Reshaping a minibinder for a phage portal protein

A proline just past the end of an exposed, acidic strand marked the binding site on this target, a phage portal protein from Bacillota. A 90-residue minibinder was mutated in steps, each applied to the template, meaning the best design so far. All structures and binding outcomes here were computed, not measured.

Target sequence, possibly a single domain: MDMKYFMRAELKQDEIVEIPGIEIFKDEKGKLIPFKVKVLGTEEVNDIRKAFSKKRIVMDEKGKRLFDKLGRPVLSDETDTEAATRRLVVEALIYPDLKDPELMKFYEAKDVMEMPFKLFKNPKHWAYVSNAVAEVLGINSDEAVSDDELINEAKNS

Starting binder: MDLEEKIKLLKQIKAIAKERLKDYKVEIYIRLNKKKNGASLKIRVIRNEKEKKYFLLFINLDDEDVEEEVKLFYKRFDAVLERIKELEKQ

The two are predicted to dock like this:
């Protein structure tokens, strides 16, 4: 077994994906300014999601705490998905750079986490950008299916 | 629009995209959402594999405003094609 097949210099480079920008950001010629998204590493994505997670006590159907066989409260992880998504956009979207000090000053943002909603005030703009980042990072829960599977799923819907 | 109609529409868009992008290296996928009541199409246009530079286009038909989503998609598609042609002239 030769480990040379797993020694890829290109894995040291960031993967950059260009997406079409949104209509309110145009250059001097009236052309859309493209956005650039960096594919974050698996560890970084996991760290962001973990940072916005908390434990919560699991309740039964009557609203009472559920306990395990050792008498301890059952806990589950709950992620603040909205905040995690904002942070993923902040880290992955490199153009426009939401961390840029001049841009933050213009929007009077005191925390970088404010910046996604400053530039993408319009809910359709936020939905577009957040979906694009999710697609780039491969963190959508959707599954690509074959044409035959698509036909079968449509009939069963 | 029901799921079957959404899938039919995305297949039509996929066919148009394959024709318009036939000279480029592309990856095109249709996906179902978890609830299987919506679908999306994703296109990656490979600009430079060595430098890991790509374009991404997508359309999401989870919502009911399908006509507007299709219009926006083709506007974005045209912008990508224009961007590619600009880079080819340099």
């Amino acid at each position: 077994m030769d480990m040379k097949y797993f020694m890829r210099a290109e894995l040291k480079q960031d993967e950059i994906v260009e997406i079409p920008g949104i209509e309110i950001f145009k250059d001097e010629k009236g052309k859309l300014i493209p956005f650039k998204v960096k594919v974050l590493g698996t560890e970084e994505v996991n760290d962001i999601r973990k940072a916005f997670s908390k434990k919560r006590i699991v309740m039964d159907e009557k609203g009472k705490r559920l306990f395990d066989k050792l008498g301890r409260p059952v806990l589950s992880d709950e992620t603040d998905t909205e905040a995690a998504t904002r942070r993923l956009v902040v880290e992955a979207l490199i153009y426009p750079d939401l961390k840029d000090p001049e841009l933050m000053k213009f929007y009077e943002a005191k925390d970088v986490m404010e910046m996604p909603f400053k530039l993408f005030k319009n809910p359709k703009h936020w939905a577009y950008v957040s979906n694009a980042v999710a697609e780039v990072l491969g963190i959508n829960s959707d599954e690509a299916v074959s044409d035959d599977e698509l036909i079968n799923e449509a009939k069963n819907s | 629009m029901d799921l079957e109609e959404k899938i039919k529409l995305l297949k039509q868009i996929k066919a148009i995209a394959k024709e318009r992008l036939k000279d480029y290296k592309v990856e095109i996928y249709i996906r179902l959402n978890k609830k299987k009541n919506g679908a999306s199409l994703k296109i990656r246009v490979i600009r430079n594999e060595k430098e890991k530079k790509y374009f991404l286009l997508f359309i999401n038909l989870d919502d009911e405003d399908v006509e507007e989503e299709v219009k926006l998609f083709y506007k974005r598609f045209d912008a990508v094609l224009e961007r590619i042609k600009e880079l080819e002239k340099q």

In the starting model, the target's Pro20 lay against the binder's third strand and second helix. That strand paired with the target's backbone at Ile16 and Glu18, while the binder's first strand followed a target loop around Ala144.

The first step changed Leu56 to Arg in the third strand and Glu82 to Lys in the second helix. The leucine had paired with target Glu18 and touched Ile19, and the glutamate had formed a salt bridge with target Lys31. Computed binding fell sharply, and no reliable pose emerged. A charge forced against nonpolar surface, repulsion between lysines, or both may have been responsible.

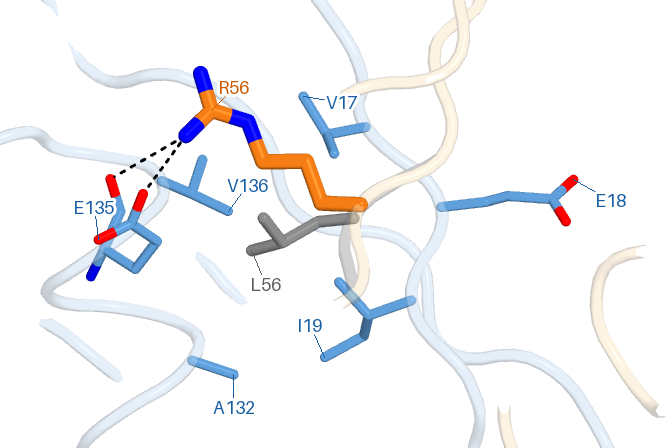
Leu56 to Arg near target Glu18 and Ile19, with the old side chain gray, the new one orange and target residues blue. In every panel, a dashed line is a polar contact in that particular model; the text follows the consensus of the predictions, so the two can differ.

Next came Leu3 to Lys in the first helix and Leu32 to Tyr in the first strand. The former had touched target Ser157, while the latter had paired with target Glu143 and rested against Val145, Leu150 and Glu153. The design ranked about level, so the template stayed. The binder shifted and neither new residue kept a stable contact, suggesting that these leucines were dispensable.

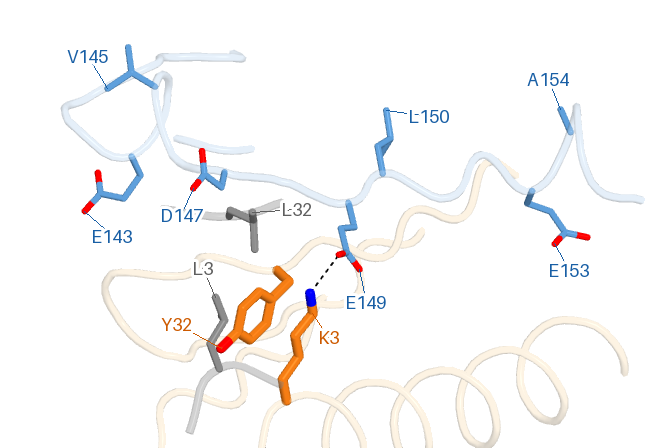
Leu32 to Tyr and Leu3 to Lys, with target Val145, Leu150 and Glu153.

Phe58 to Asp and Arg76 to Gln altered the third strand and second helix. The phenylalanine had covered target Tyr128, Asn131 and Ala132, and the arginine had lain against target Pro20 and Tyr128. This was a much poorer predicted binder. Asp58 found no lasting partner, while Gln76 kept target Pro20 and bonded to the Gly21 backbone. Uncovering Tyr128 was a plausible cost of either mutation.

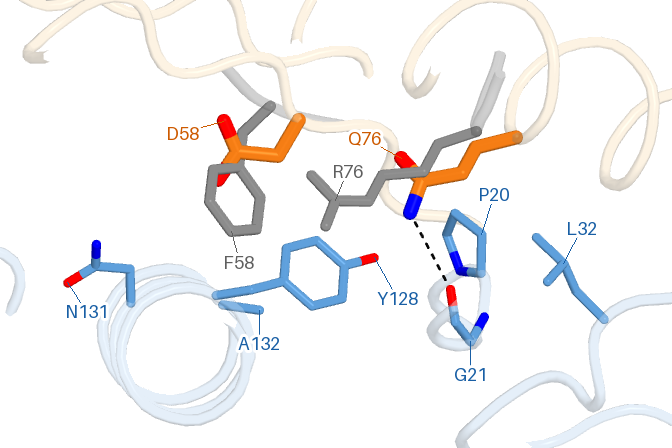
Arg76 to Gln and Phe58 to Asp, with target Pro20, Tyr128 and Ala132.

Ile30 to Phe was combined with Tyr54 to Arg. The first-strand isoleucine had paired with target Val145 and touched Leu150; the third-strand tyrosine had touched target Glu15 and paired with Ile16 and Glu18. Computed binding hardly moved, and neither mutation was kept. Phe30 preserved the old contacts, while Arg54 formed a salt bridge with Glu15 but lost Ile16. Binder Arg44 gave up its own bridge to Glu15, so gains and losses may have cancelled.

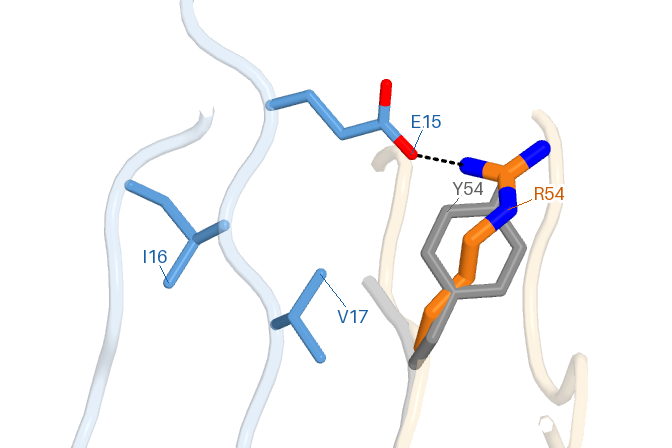
Tyr54 to Arg beside target Glu15, Ile16 and Val17.

Loop mutations followed, Lys52 to Ile and Asp65 to His. The lysine had contacted target Glu10 and Glu15 and paired with Ile16, and the aspartate had made a salt bridge with target Lys124. The design ranked higher and became the template. Neither new residue held a steady contact, but in the shifted pose binder Ser40 and Leu56 reached target Glu135. The benefit may have come from repositioning, since local contacts did not explain it.

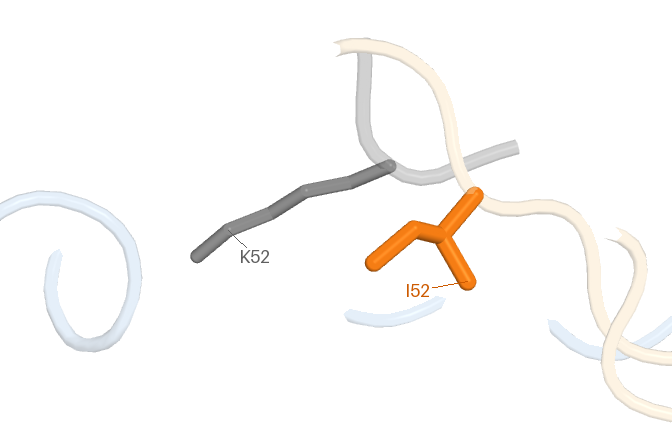
Lys52 to Ile, with the old binder laid onto the new pose.

The next step made Arg31 to Trp in the first strand and Asn33 to Tyr just beyond it. In the new template, the arginine touched target Ile151 and the asparagine grazed target Glu135 and Asn140. The predicted effect was strongly negative. Trp31 met target Ala144, and Tyr33 hydrogen-bonded to Glu135 as binder Ser40 lost it. The bulky rings perhaps displaced a better arrangement.

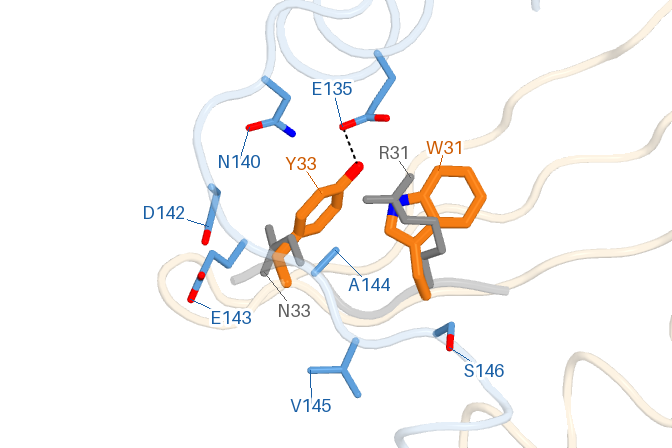
Asn33 to Tyr and Arg31 to Trp near target Glu135 and Ala144, with the old binder overlaid on the new pose.

Leu56 to Phe was tried with Arg76 to Asp. The leucine had paired with target Glu18 and touched Ile19, Glu135 and Val136, while the arginine spanned target Pro20 and Tyr128. The design ranked far lower. Phe56 lost Glu18 and Ile19, and Asp76 kept only Pro20. The ring may have disturbed strand pairing, and aspartate was probably too short to reach Tyr128.

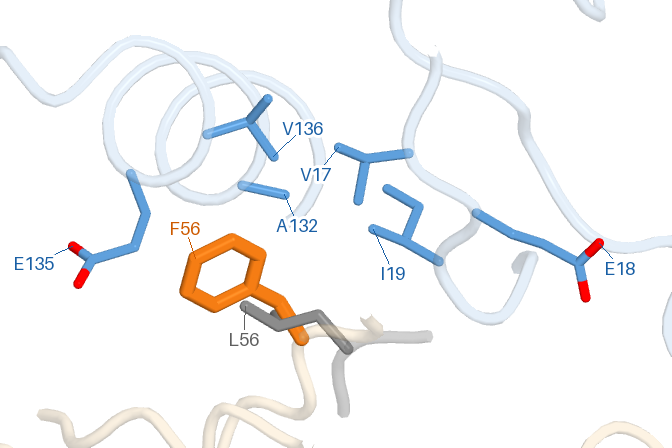
Leu56 to Phe among target Ile19, Glu135 and Val136.

Leu57 to Met and Arg83 to Tyr replaced a third-strand contact with target Pro20 and a second-helix salt bridge to target Glu18. Computed binding dropped steeply. Met57 still touched the proline, but Tyr83 turned to target Leu32 and Pro34, and binder Tyr54 lost its pairing with Glu18. A loosened hold on that glutamate was a likely cause.

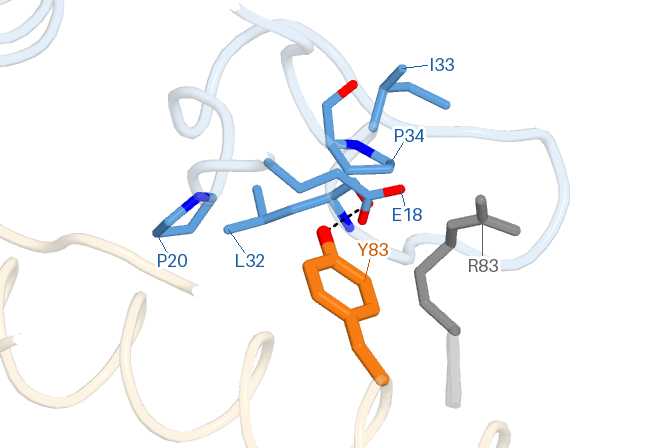
Arg83 to Tyr, with target Glu18, Leu32 and Pro34.

Then came Lys11 to His, at a first-helix position without a stable contact, and Arg76 to Trp, over target Pro20 and Tyr128. A far poorer predicted binder resulted. His11 bonded to target Glu153, and Trp76 spread across target Pro20, Gly21 and Leu32 through Pro34 but left Tyr128. Third-strand contacts also slipped, so the added surface apparently did not repay the disruption.

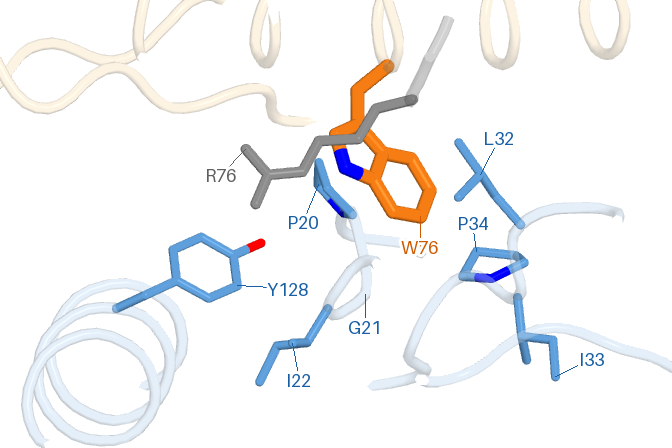
Arg76 to Trp among target Pro20, Pro34 and Tyr128.

Arg31 to Trp returned alongside Arg76 to Ser, removing the arginines that touched target Ile151 and the Pro20 and Tyr128 patch, respectively. This design ranked far below the template. Trp31 only brushed target Glu135, Ser76 retained just Pro20, and binder Ser40 lost Glu135. Either mutation could have done the damage.

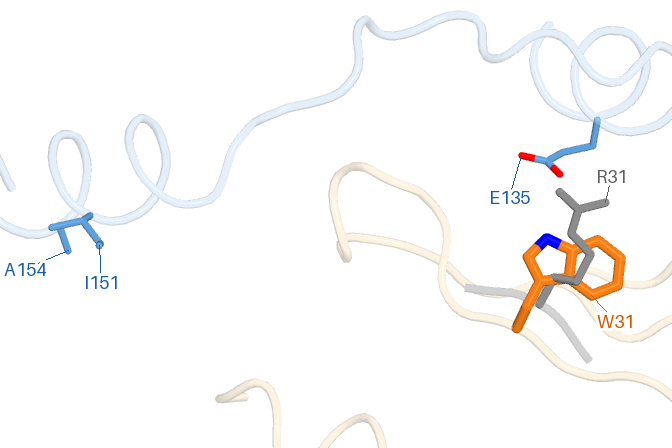
Arg31 to Trp, with target Glu135, Ile151 and Ala154.

Ser40 to His, in the second strand, accompanied Leu57 to Phe. The serine had hydrogen-bonded to target Glu135, and the leucine had rested on target Pro20. Computed binding went down a long way. Both partners were retained, and His40 added target Asn131 and Asn140, but binder Tyr54 and Leu56 lost their backbone bonds to target Glu18. The larger side chains may have levered the strands apart.

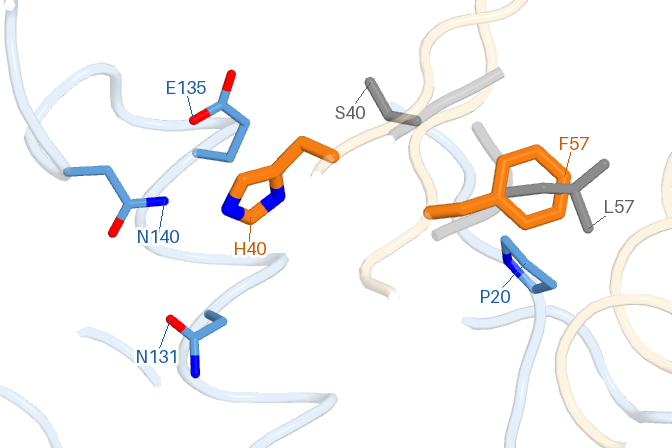
Ser40 to His and Leu57 to Phe, with target Pro20, Glu135 and Asn140.

Arg31 to Lys and Leu32 to Arg changed first-strand neighbours that had touched target Ile151 and skimmed target Leu150, respectively. The predicted effect was positive, and both entered the template. Binder Lys31 settled on target Ala144, while Arg32 paired with target Glu143 and formed a salt bridge with Glu153. Binder Lys42 took over from Ser40 at target Glu135. Added positive charge plausibly suited this acidic stretch, though neither mutation was tested alone.

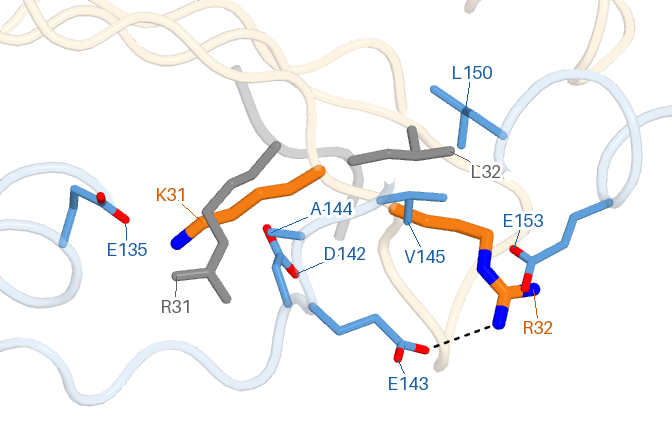
Arg31 to Lys and Leu32 to Arg near target Glu143, Ala144 and Glu153, with the old binder overlaid on the new pose.

Ile52 to Lys was then paired with Lys53 to Leu. In this template the loop isoleucine touched target Glu18, and Lys53 made a salt bridge with target Glu15 and paired with Ile16. The design ranked much lower. Lys52 reached target Glu10 and Glu15, and Leu53 touched target Val17 and bonded through its backbone to Glu15. Losing the salt bridge and the Ile16 pairing probably contributed.

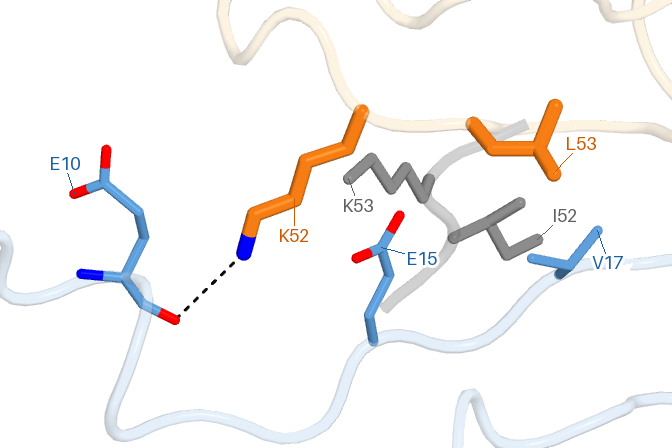
Ile52 to Lys and Lys53 to Leu near target Glu10, Glu15 and Val17, with the old binder overlaid on the new pose.

Another step joined Leu3 to Ile, where there was no stable contact, with Ile52 to Lys, beside target Glu18. The predicted effect was large and negative. Ile3 stayed unengaged, while Lys52 paired with target Ile16 and binder Arg44 lost a salt bridge to target Glu135. A rearrangement driven by position 52 seemed the likelier cause.

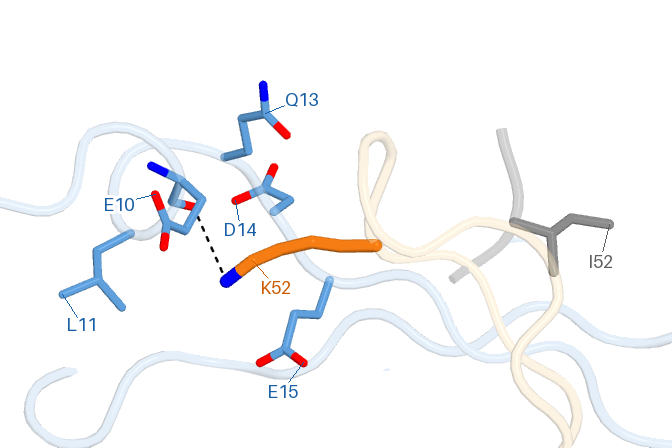
Ile52 to Lys near target Glu10, Asp14 and Glu15, with the old binder overlaid on the new pose.

Lys42 to His, in the second strand, also came with Ile52 to Lys. The old lysine had made a salt bridge with target Glu135, and the isoleucine had touched target Glu18. Computed binding went down. His42 still touched Glu135 without the bridge, as expected of a mostly neutral side chain, and Lys52 again moved to target Glu10, Glu15 and Ile16. Both changes could have mattered.

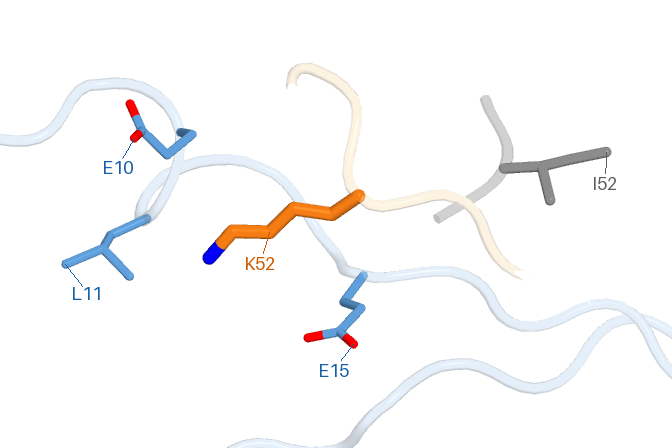
Ile52 to Lys near target Glu10, Leu11 and Glu15, with the old binder overlaid on the new pose.

Ile30 to Leu was combined with Leu56 to His. The isoleucine had touched target Leu150, and the leucine had paired with target Glu18 and contacted Ile19 and Glu135. The result was a much poorer predicted binder. Leu30 lost its contact, His56 kept the pairing and Ile19 but traded Glu135 for Val136, and binder Arg44 also lost Glu135. A polar ring may have suited this largely nonpolar spot poorly.

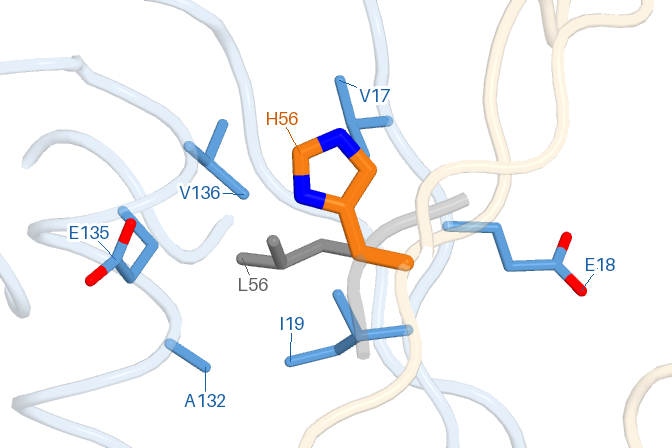
Leu56 to His among target Ile19, Glu135 and Val136.

The best design overall ranked higher than the start and carried Lys52 to Ile, Asp65 to His, Arg31 to Lys and Leu32 to Arg. Its interface was predicted with confidence.

Final binder: MDLEEKIKLLKQIKAIAKERLKDYKVEIYIKRNKKKNGASLKIRVIRNEKEIKYFLLFINLDDEHVEEEVKLFYKRFDAVLERIKELEKQ

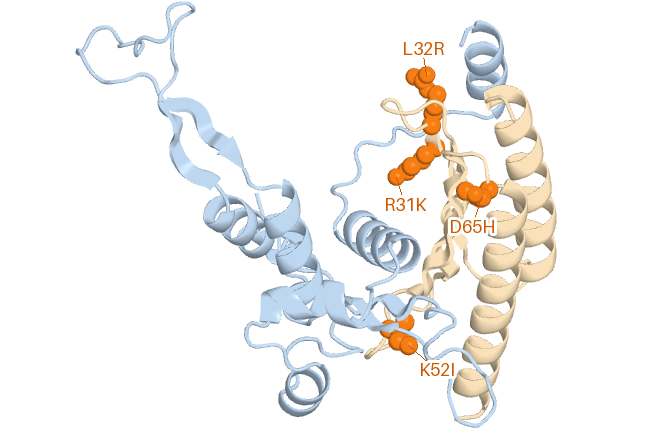
The final complex, with the target pale blue, the binder pale orange and the mutated side chains as orange spheres.

For this target, the predictions favored a binder strand paired with target Ile16 and Glu18 through positions 53, 54 and 56, with Leu56 against target Ile19. They favored nonpolar Leu57 and Val80 on target Pro20, aromatic Phe58 on target Tyr128, and a long Arg76 spanning both. Around this core they favored complementary charges: binder Arg32 for target Glu153, Lys42 and Arg44 for Glu135, Lys53 for Glu15, and Arg83 for Glu18. At binder position 52, however, isoleucine fared better than lysine.

Because mutations came in pairs, the lessons for single positions remained inferences. With that limit, the predictions argued against charged or ring-shaped side chains at binder position 56, tryptophan at 31, aspartate at 58, replacing Arg76, and bulk that gained contacts at the expense of strand pairing.